# Designing a nanobody against YafP

The target is the putative N-acetyltransferase YafP from Lactobacillus brevis KB290.

Target sequence: MRLKTYEAKDLFDAYQLFRETVQKVNSHDYSPAQITAWLGPDTPAVQAKWQATLLDHQTYTAWQDDELVGFADMTSTGYLDRLYVSADHQGEGIGRELVTALEQAIPVSQYETAASITARPFFMAQGYQVIKQNTVVRDSVAMANFSMVKKANK

Starting nanobody, numbered sequentially along the chain: QVQLVESGGGVVQPGRSLRLSCAASGSVSRIRRMGWYRQAPGKQRELVASISIGDGNTNYADSVKGRFTISRDNSKNTMYLQMNSLKPEDTAVYYCYALVRSPVPSPFGGYELYWGQGTQVTVSS

Co-folded model of the target and the binder:
Amino acid sequence: MRLKTYEAKDLFDAYQLFRETVQKVNSHDYSPAQITAWLGPDTPAVQAKWQATLLDHQTYTAWQDDELVGFADMTSTGYLDRLYVSADHQGEGIGRELVTALEQAIPVSQYETAASITARPFFMAQGYQVIKQNTVVRDSVAMANFSMVKKANK
Amino acid sequence: QVQLVESGGGVVQPGRSLRLSCAASGSVSRIRRMGWYRQAPGKQRELVASISIGDGNTNYADSVKGRFTISRDNSKNTMYLQMNSLKPEDTAVYYCYALVRSPVPSPFGGYELYWGQGTQVTVSS
Repeated sequence: MRLKTYEAKDLFDAYQLFRETVQKVNSHDYSPAQITAWLGPDTPAVQAKWQATLLDHQTYTAWQDDELVGFADMTSTGYLDRLYVSADHQGEGIGRELVTALEQAIPVSQYETAASITARPFFMAQGYQVIKQNTVVRDSVAMANFSMVKKANK
Repeated sequence: QVQLVESGGGVVQPGRSLRLSCAASGSVSRIRRMGWYRQAPGKQRELVASISIGDGNTNYADSVKGRFTISRDNSKNTMYLQMNSLKPEDTAVYYCYALVRSPVPSPFGGYELYWGQGTQVTVSS
């Protein structure tokens, strides 16, 4: 498994991995309506916004041979925006390596994220603590996530 | 709100150059990244080039690397695309875009993507 910096040509693989992971993994903790609302429509406009934000953030991709198996991104202020690991490669330490690389690349005093029900135990294992449970509404569908923070050492 | 106005399109012969401009107005202080997409007849819109407003990092489609250069004049909130060695396959409507951070406070933030109305570039003999 090899980490690389995201490149514009990776968009299709990253976006498809996102959609597949939410459908296969997050569906264990969210209803079909919540999954549909989370994914939203797969349109060129949505993919253009993904491209723009992935290029604006620090984004790492994880590869096994030529297969994209994970990616994650973080803003310059230390907000971890996305973390997705292939449904076929869960439990292999890919998420930990991605988060570690992002935190090393962006040294800030406090890291933040909004973790899904599915991801909450993973982020707790990385040293994040829940500070708030949220209800997020998308397309009139409510779903839970958790604001989490991790204080970095001086 | 951000408004984007493109200019500089036209009809040129293969091998010639054009320079596109995109002037941004409105909530320009929240712009994070600007760039160009293009759409040829019967094809989907594709990324051509983009530039980060903060650090100036650029990205290019493989099909334009070495021929196109994106740049920005910070004092005028204007982005440019210098297109050299133009080929017939560069014929498309070129759209300026801007990635803008949402003004509404949120612990998780948000972004919006704004588009210009497009400018036609036609490369033909």

The structures and the effects of every replacement are computer predictions, not measurements.

1. The first variant is R32E + S106T + L113I. In the nanobody, R32 of CDR1 forms a salt bridge with target D56. In CDR3, L113 rests on target A48 and K49, while S106 has no stable contact. The variant scores far below the starting design, which remains the template for further replacements. No reliable binding pose emerges. Glutamate facing aspartate is a likely cause, though the branched isoleucine could also fit poorly.

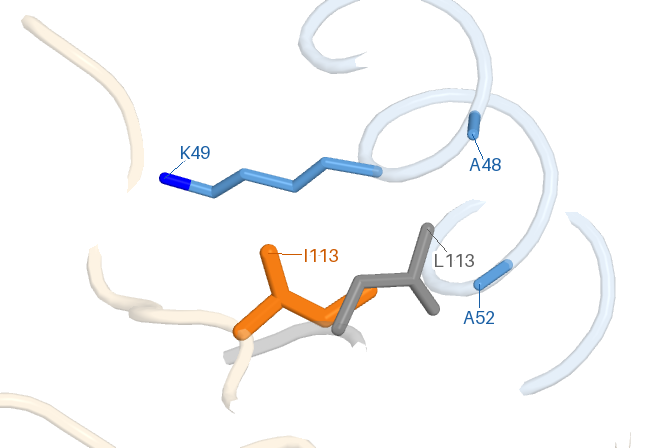
L113I beside target A48, K49 and A52, with the old side chain gray, the new one orange and target residues blue. Each close-up shows one of several predicted models, with close polar atoms joined by dashes; the text goes by what most predictions agree on, which may be fewer bonds.

2. Next comes S52M + Y111F + L113F. S52 in CDR2 has no regular partner, and L113 covers target A48 and K49. Y111 in CDR3 lies against target T53 and H57, hydrogen-bonding to H57 and, through its backbone, to K49. Predicted affinity decreases sharply, and the nanobody's placement becomes uncertain. The missing tyrosine hydroxyl or the added bulk elsewhere may be responsible.

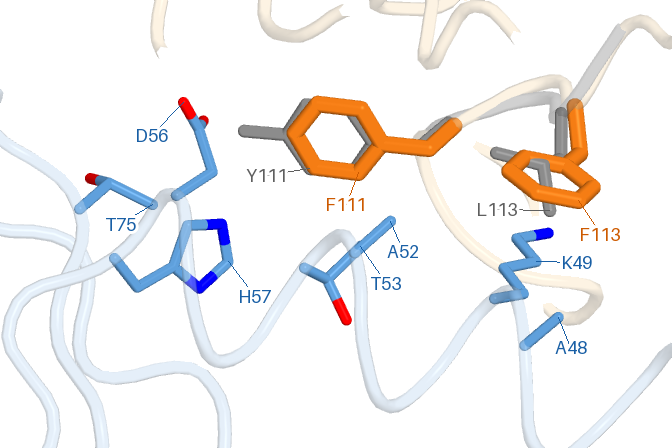
Y111F + L113F laid onto the template's pose, near target A48, K49, T53 and H57.

3. L99F + Y111W + L113Y enlarges three CDR3 residues. L99 touches target A52, T53 and D56, on the helix that Y111 and L113 also contact. This variant is predicted to bind much more weakly. It has no dependable pose, perhaps because three larger aromatic side chains cannot fit together against that helix.

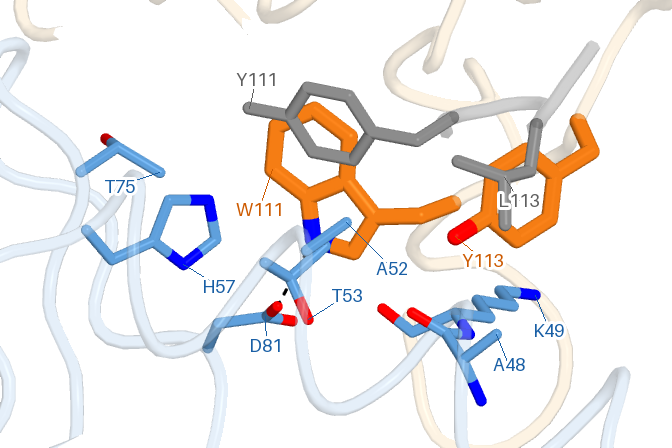
Y111W + L113Y with target A48, K49, T53 and H57.

4. In N59D + L99A + F108L, the replaced residues touch target L55 (N59, in CDR2), the helix around target A52 (L99), and target Y79 and S147 (F108, in CDR3). The result scores far below the template, with no trustworthy pose. Alanine probably gives up useful packing, and aspartate may sit poorly against a leucine.

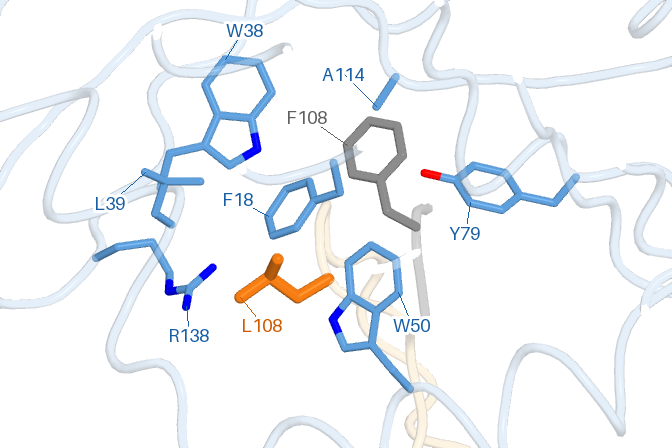
F108L overlaid on the template's pose, among target W38, Y79 and A114.

5. D55N + F108Y + L113M changes the uninvolved D55 in CDR2, along with F108, which meets target Y79 and S147, and L113, which meets target A48 and K49. Predicted affinity increases, and this becomes the template. M113 keeps the leucine's partners and adds target A52, while N55 and Y108 make no lasting contact. Flexible methionine may follow the helix better, but its contribution is not isolated.

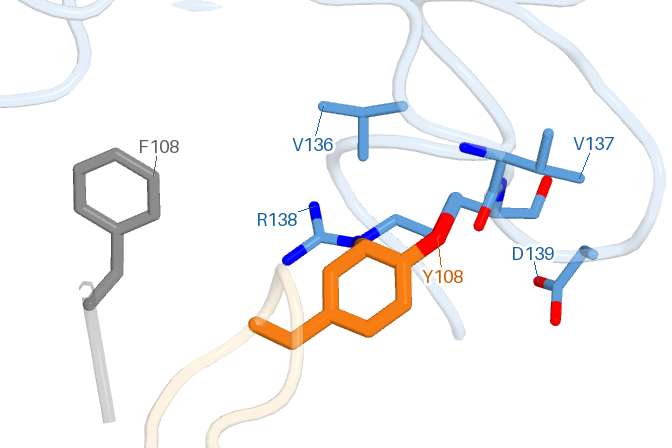
F108Y near target V136 through D139, with the old binder laid onto the new pose.

6. R33K + S50D + N59Q centers on target L55. R33 in CDR1 lies against it and hydrogen-bonds to its backbone, N59 rests on it, and S50 in CDR2 grazes it. The variant scores below the template. The pose shifts: K33 bonds to the backbone of target A52, Q59 only brushes L55, and D50 has no stable partner. Binder P107 gains contacts while L47, L99 and M113 lose some, suggesting a looser hold on the helix.

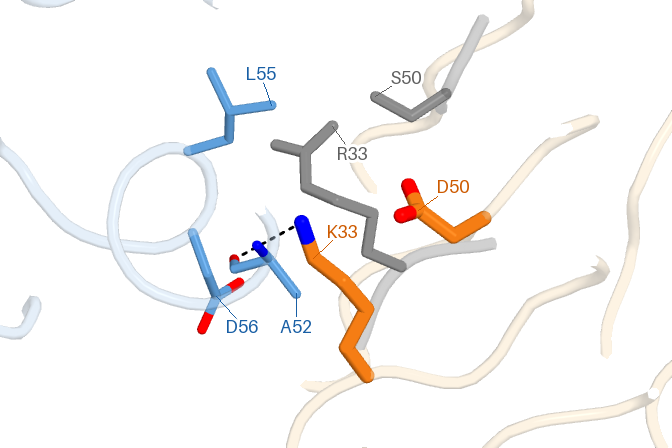
R33K + S50D beside target A52, L55 and D56.

7. Y97R + L99P + Y108F falls within CDR3. Y97 skims target A52, L99 sits on the target helix, and Y108 has no consistent partner. Predicted affinity decreases steeply, leaving no reliable pose. Proline may distort the backbone at the base of CDR3, though the new arginine could also contribute.

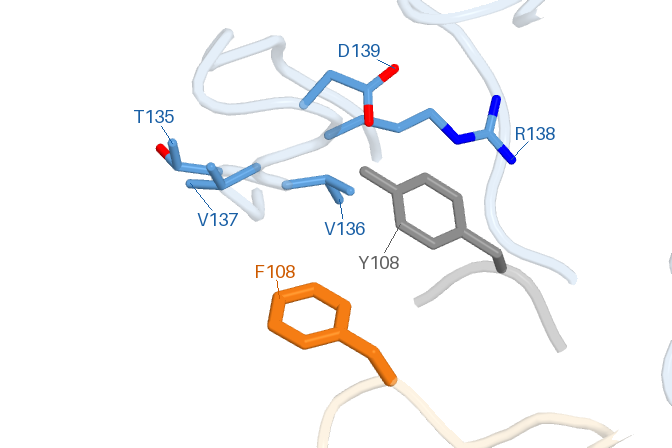
Y108F placed on the template's pose, alongside target T135 through D139.

8. L99Q + P107T + Y111N puts polar residues at three CDR3 positions. L99 and Y111 both touch target T53, while P107 has no stable contact. The nanobody is predicted to bind far more weakly and cannot be placed with confidence. Losing nonpolar surface against the helix is a plausible reason.

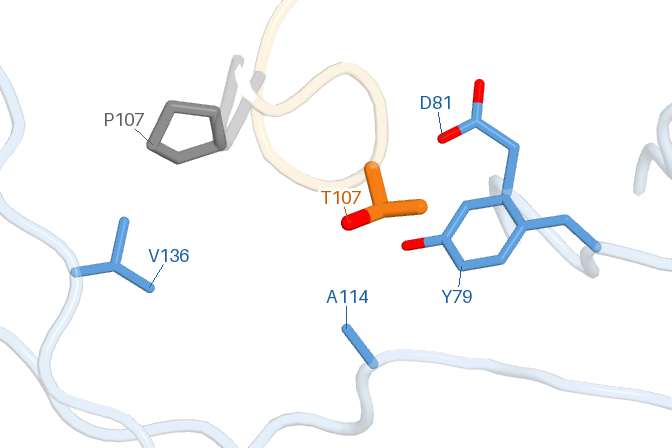
P107T laid onto the template's pose, near target Y79, D81, A114 and V136.

9. With S50F + Y97M + Y108W, the old contacts are light: S50 brushes target L55, Y97 brushes target A52, and Y108 holds nothing steadily. This combination scores far below the template. Without a dependable pose the cause is unclear, although phenylalanine may need more room than position 50 offers.

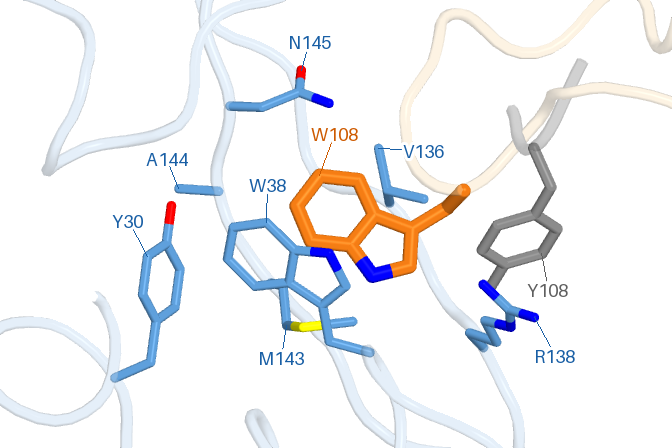
Y108W among target Y30, W38, R138 and N145.

10. P103L replaces a CDR3 proline that has no regular contact with the target. Predicted affinity is essentially unchanged, and the template keeps proline. Leucine finds no partner either, which probably explains the indifference.

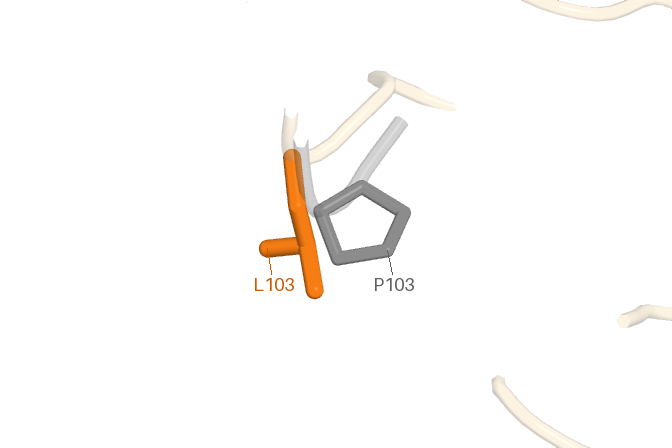
P103L, with no target residue close enough to draw.

11. R32H changes only the arginine that pairs with target D56. Predicted affinity decreases greatly, and no convincing pose remains. Histidine is shorter and mostly neutral, so losing the salt bridge is the likely cause. That also fits the earlier variant with glutamate here.

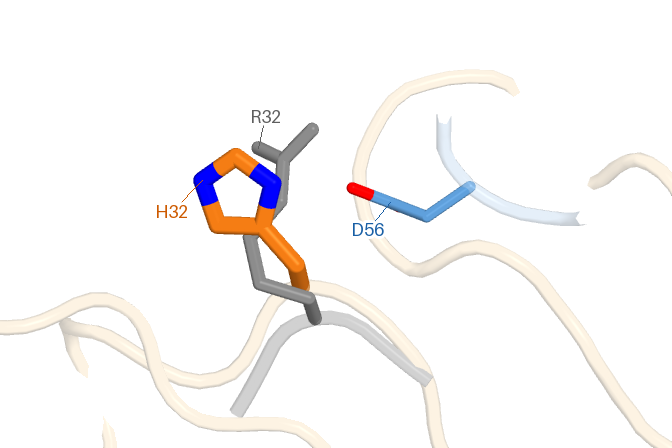
R32H next to target D56.

12. R101E reverses the charge of a CDR3 residue with no stable target contact. It scores above the template and is carried forward. E101 has no partner either, though binder P107 now touches target Y79. The direct contacts do not explain the gain, which might reflect loop shape or longer-range electrostatics.

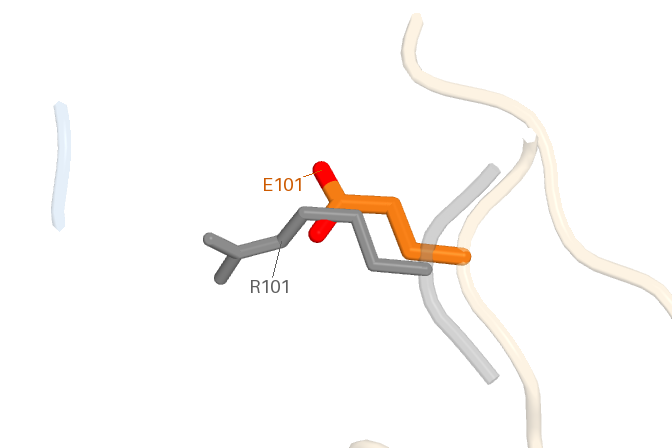
R101E, with no target residue within drawing distance.

13. R32Y + R33F + Y108F replaces the arginines that hold target D56 and L55, plus Y108, which in this template touches target A114 and hydrogen-bonds to target N134. The variant is predicted to bind much more weakly, and its pose is unresolved. Losing R32 could be enough, but the phenylalanines also remove hydrogen-bonding groups.

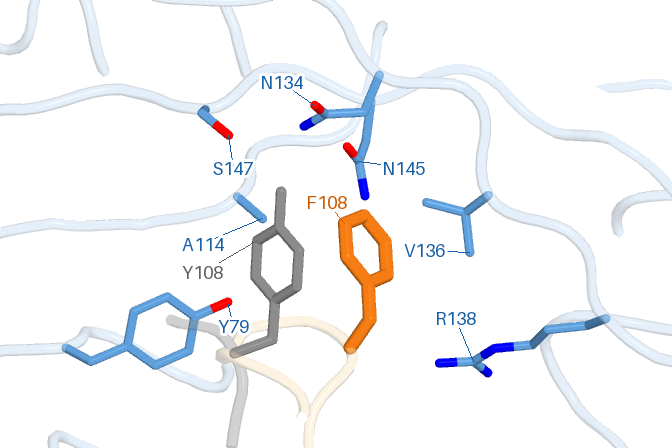
Y108F overlaid on the template's pose, near target Y79, A114, N134 and R138.

14. V28T + I53T + N59S alters V28 in CDR1 and I53 in CDR2, neither in regular contact, and N59, which rests on target L55. Predicted affinity increases, making this the template. S59 still touches L55, and neither threonine engages the target. Binder Y108 gains target R138 as P107 leaves target Y79. These contacts single out no one replacement as the cause.

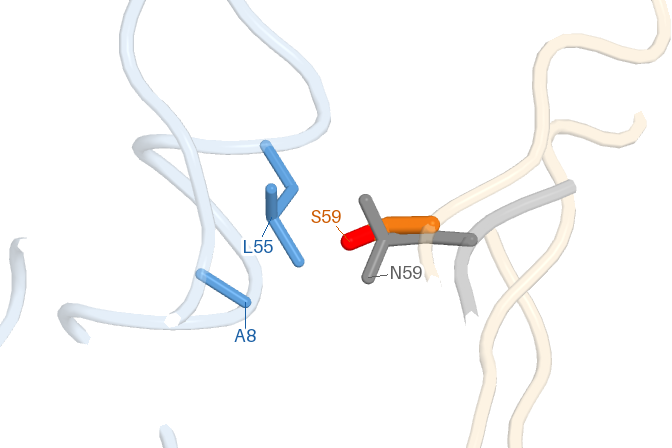
N59S beside target A8 and L55.

15. S50G + S59N + S102L follows. S50 grazes target L55, S59 lies against it, and S102 in CDR3 has no stable partner. The variant scores above the template and takes its place. N59 keeps the L55 contact, while G50 and L102 have none. Binder S52 gains a hydrogen bond to target D56, and Y108 gains one to the backbone of target D139. R33 trades its bond to the L55 backbone for packing against target A52, and L99 leaves D56. Glycine may let the nanobody settle differently, though the three effects cannot be separated.

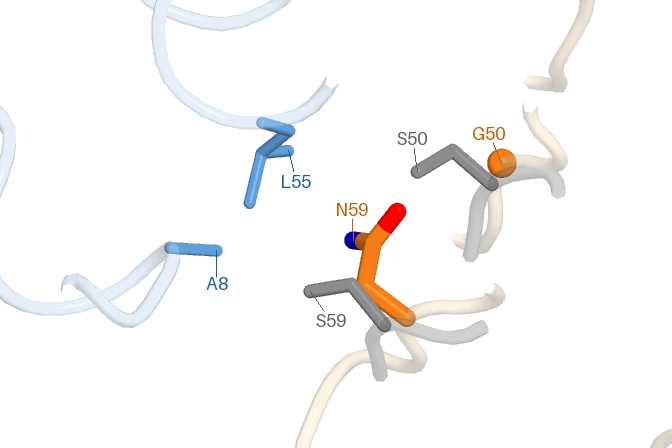
S59N + S50G with target A8 and L55.

16. Y111G removes the side chain that lies against target T53 and H57 and hydrogen-bonds to the latter. Predicted affinity decreases sharply, so tyrosine stays. G111 retains only the backbone bond to target K49, and binder Y108 loses its hydrogen bonds to target D139. The tyrosine therefore seems both to grip the target and to steady CDR3.

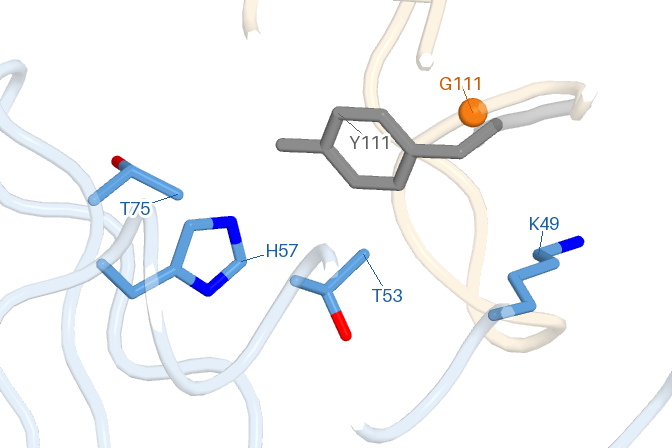
Y111G near target K49, T53, H57 and T75.

The best design is variant 15, which scores far above the start and has a confidently predicted interface. It carries V28T + S50G + I53T + D55N + R101E + S102L + F108Y + L113M, with position 59 back to asparagine.

Final sequence: QVQLVESGGGVVQPGRSLRLSCAASGSTSRIRRMGWYRQAPGKQRELVAGISTGNGNTNYADSVKGRFTISRDNSKNTMYLQMNSLKPEDTAVYYCYALVELPVPSPYGGYEMYWGQGTQVTVSS

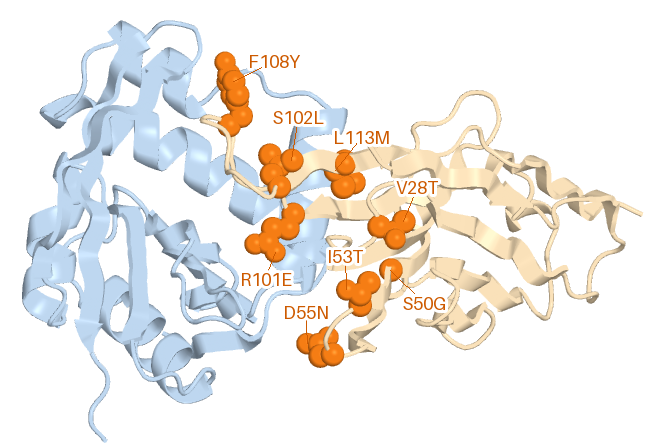
The final complex, with the target pale blue, the binder pale orange and side chains that differ from the start as orange spheres.

The predictions favor a binder that covers the target helix from A48 to D56 and the adjoining H57. Single replacements give the clearest support for two binder residues: a long, positive arginine at 32 to pair with target D56, and tyrosine at 111 to lie against target T53 and bond to H57.

The remaining contacts have less direct support. Aliphatic L99 and flexible M113 cover the helix, helped by framework L47 and W115. R33 and N59 meet target L55, where serine also appears acceptable at 59. Small, polar S52 bonds to target D56, and Y108 offers a ring and a hydroxyl to target R138 and D139. Away from direct contact, glutamate is favored over arginine at 101, and position 50 seems best kept small.

Avoid removing the charge at 32 or the ring at 111. Aromatics at 50, 99 or 113, and alanine, proline or glutamine at 99, also look risky, though they appear only in combinations predicted to bind far more weakly.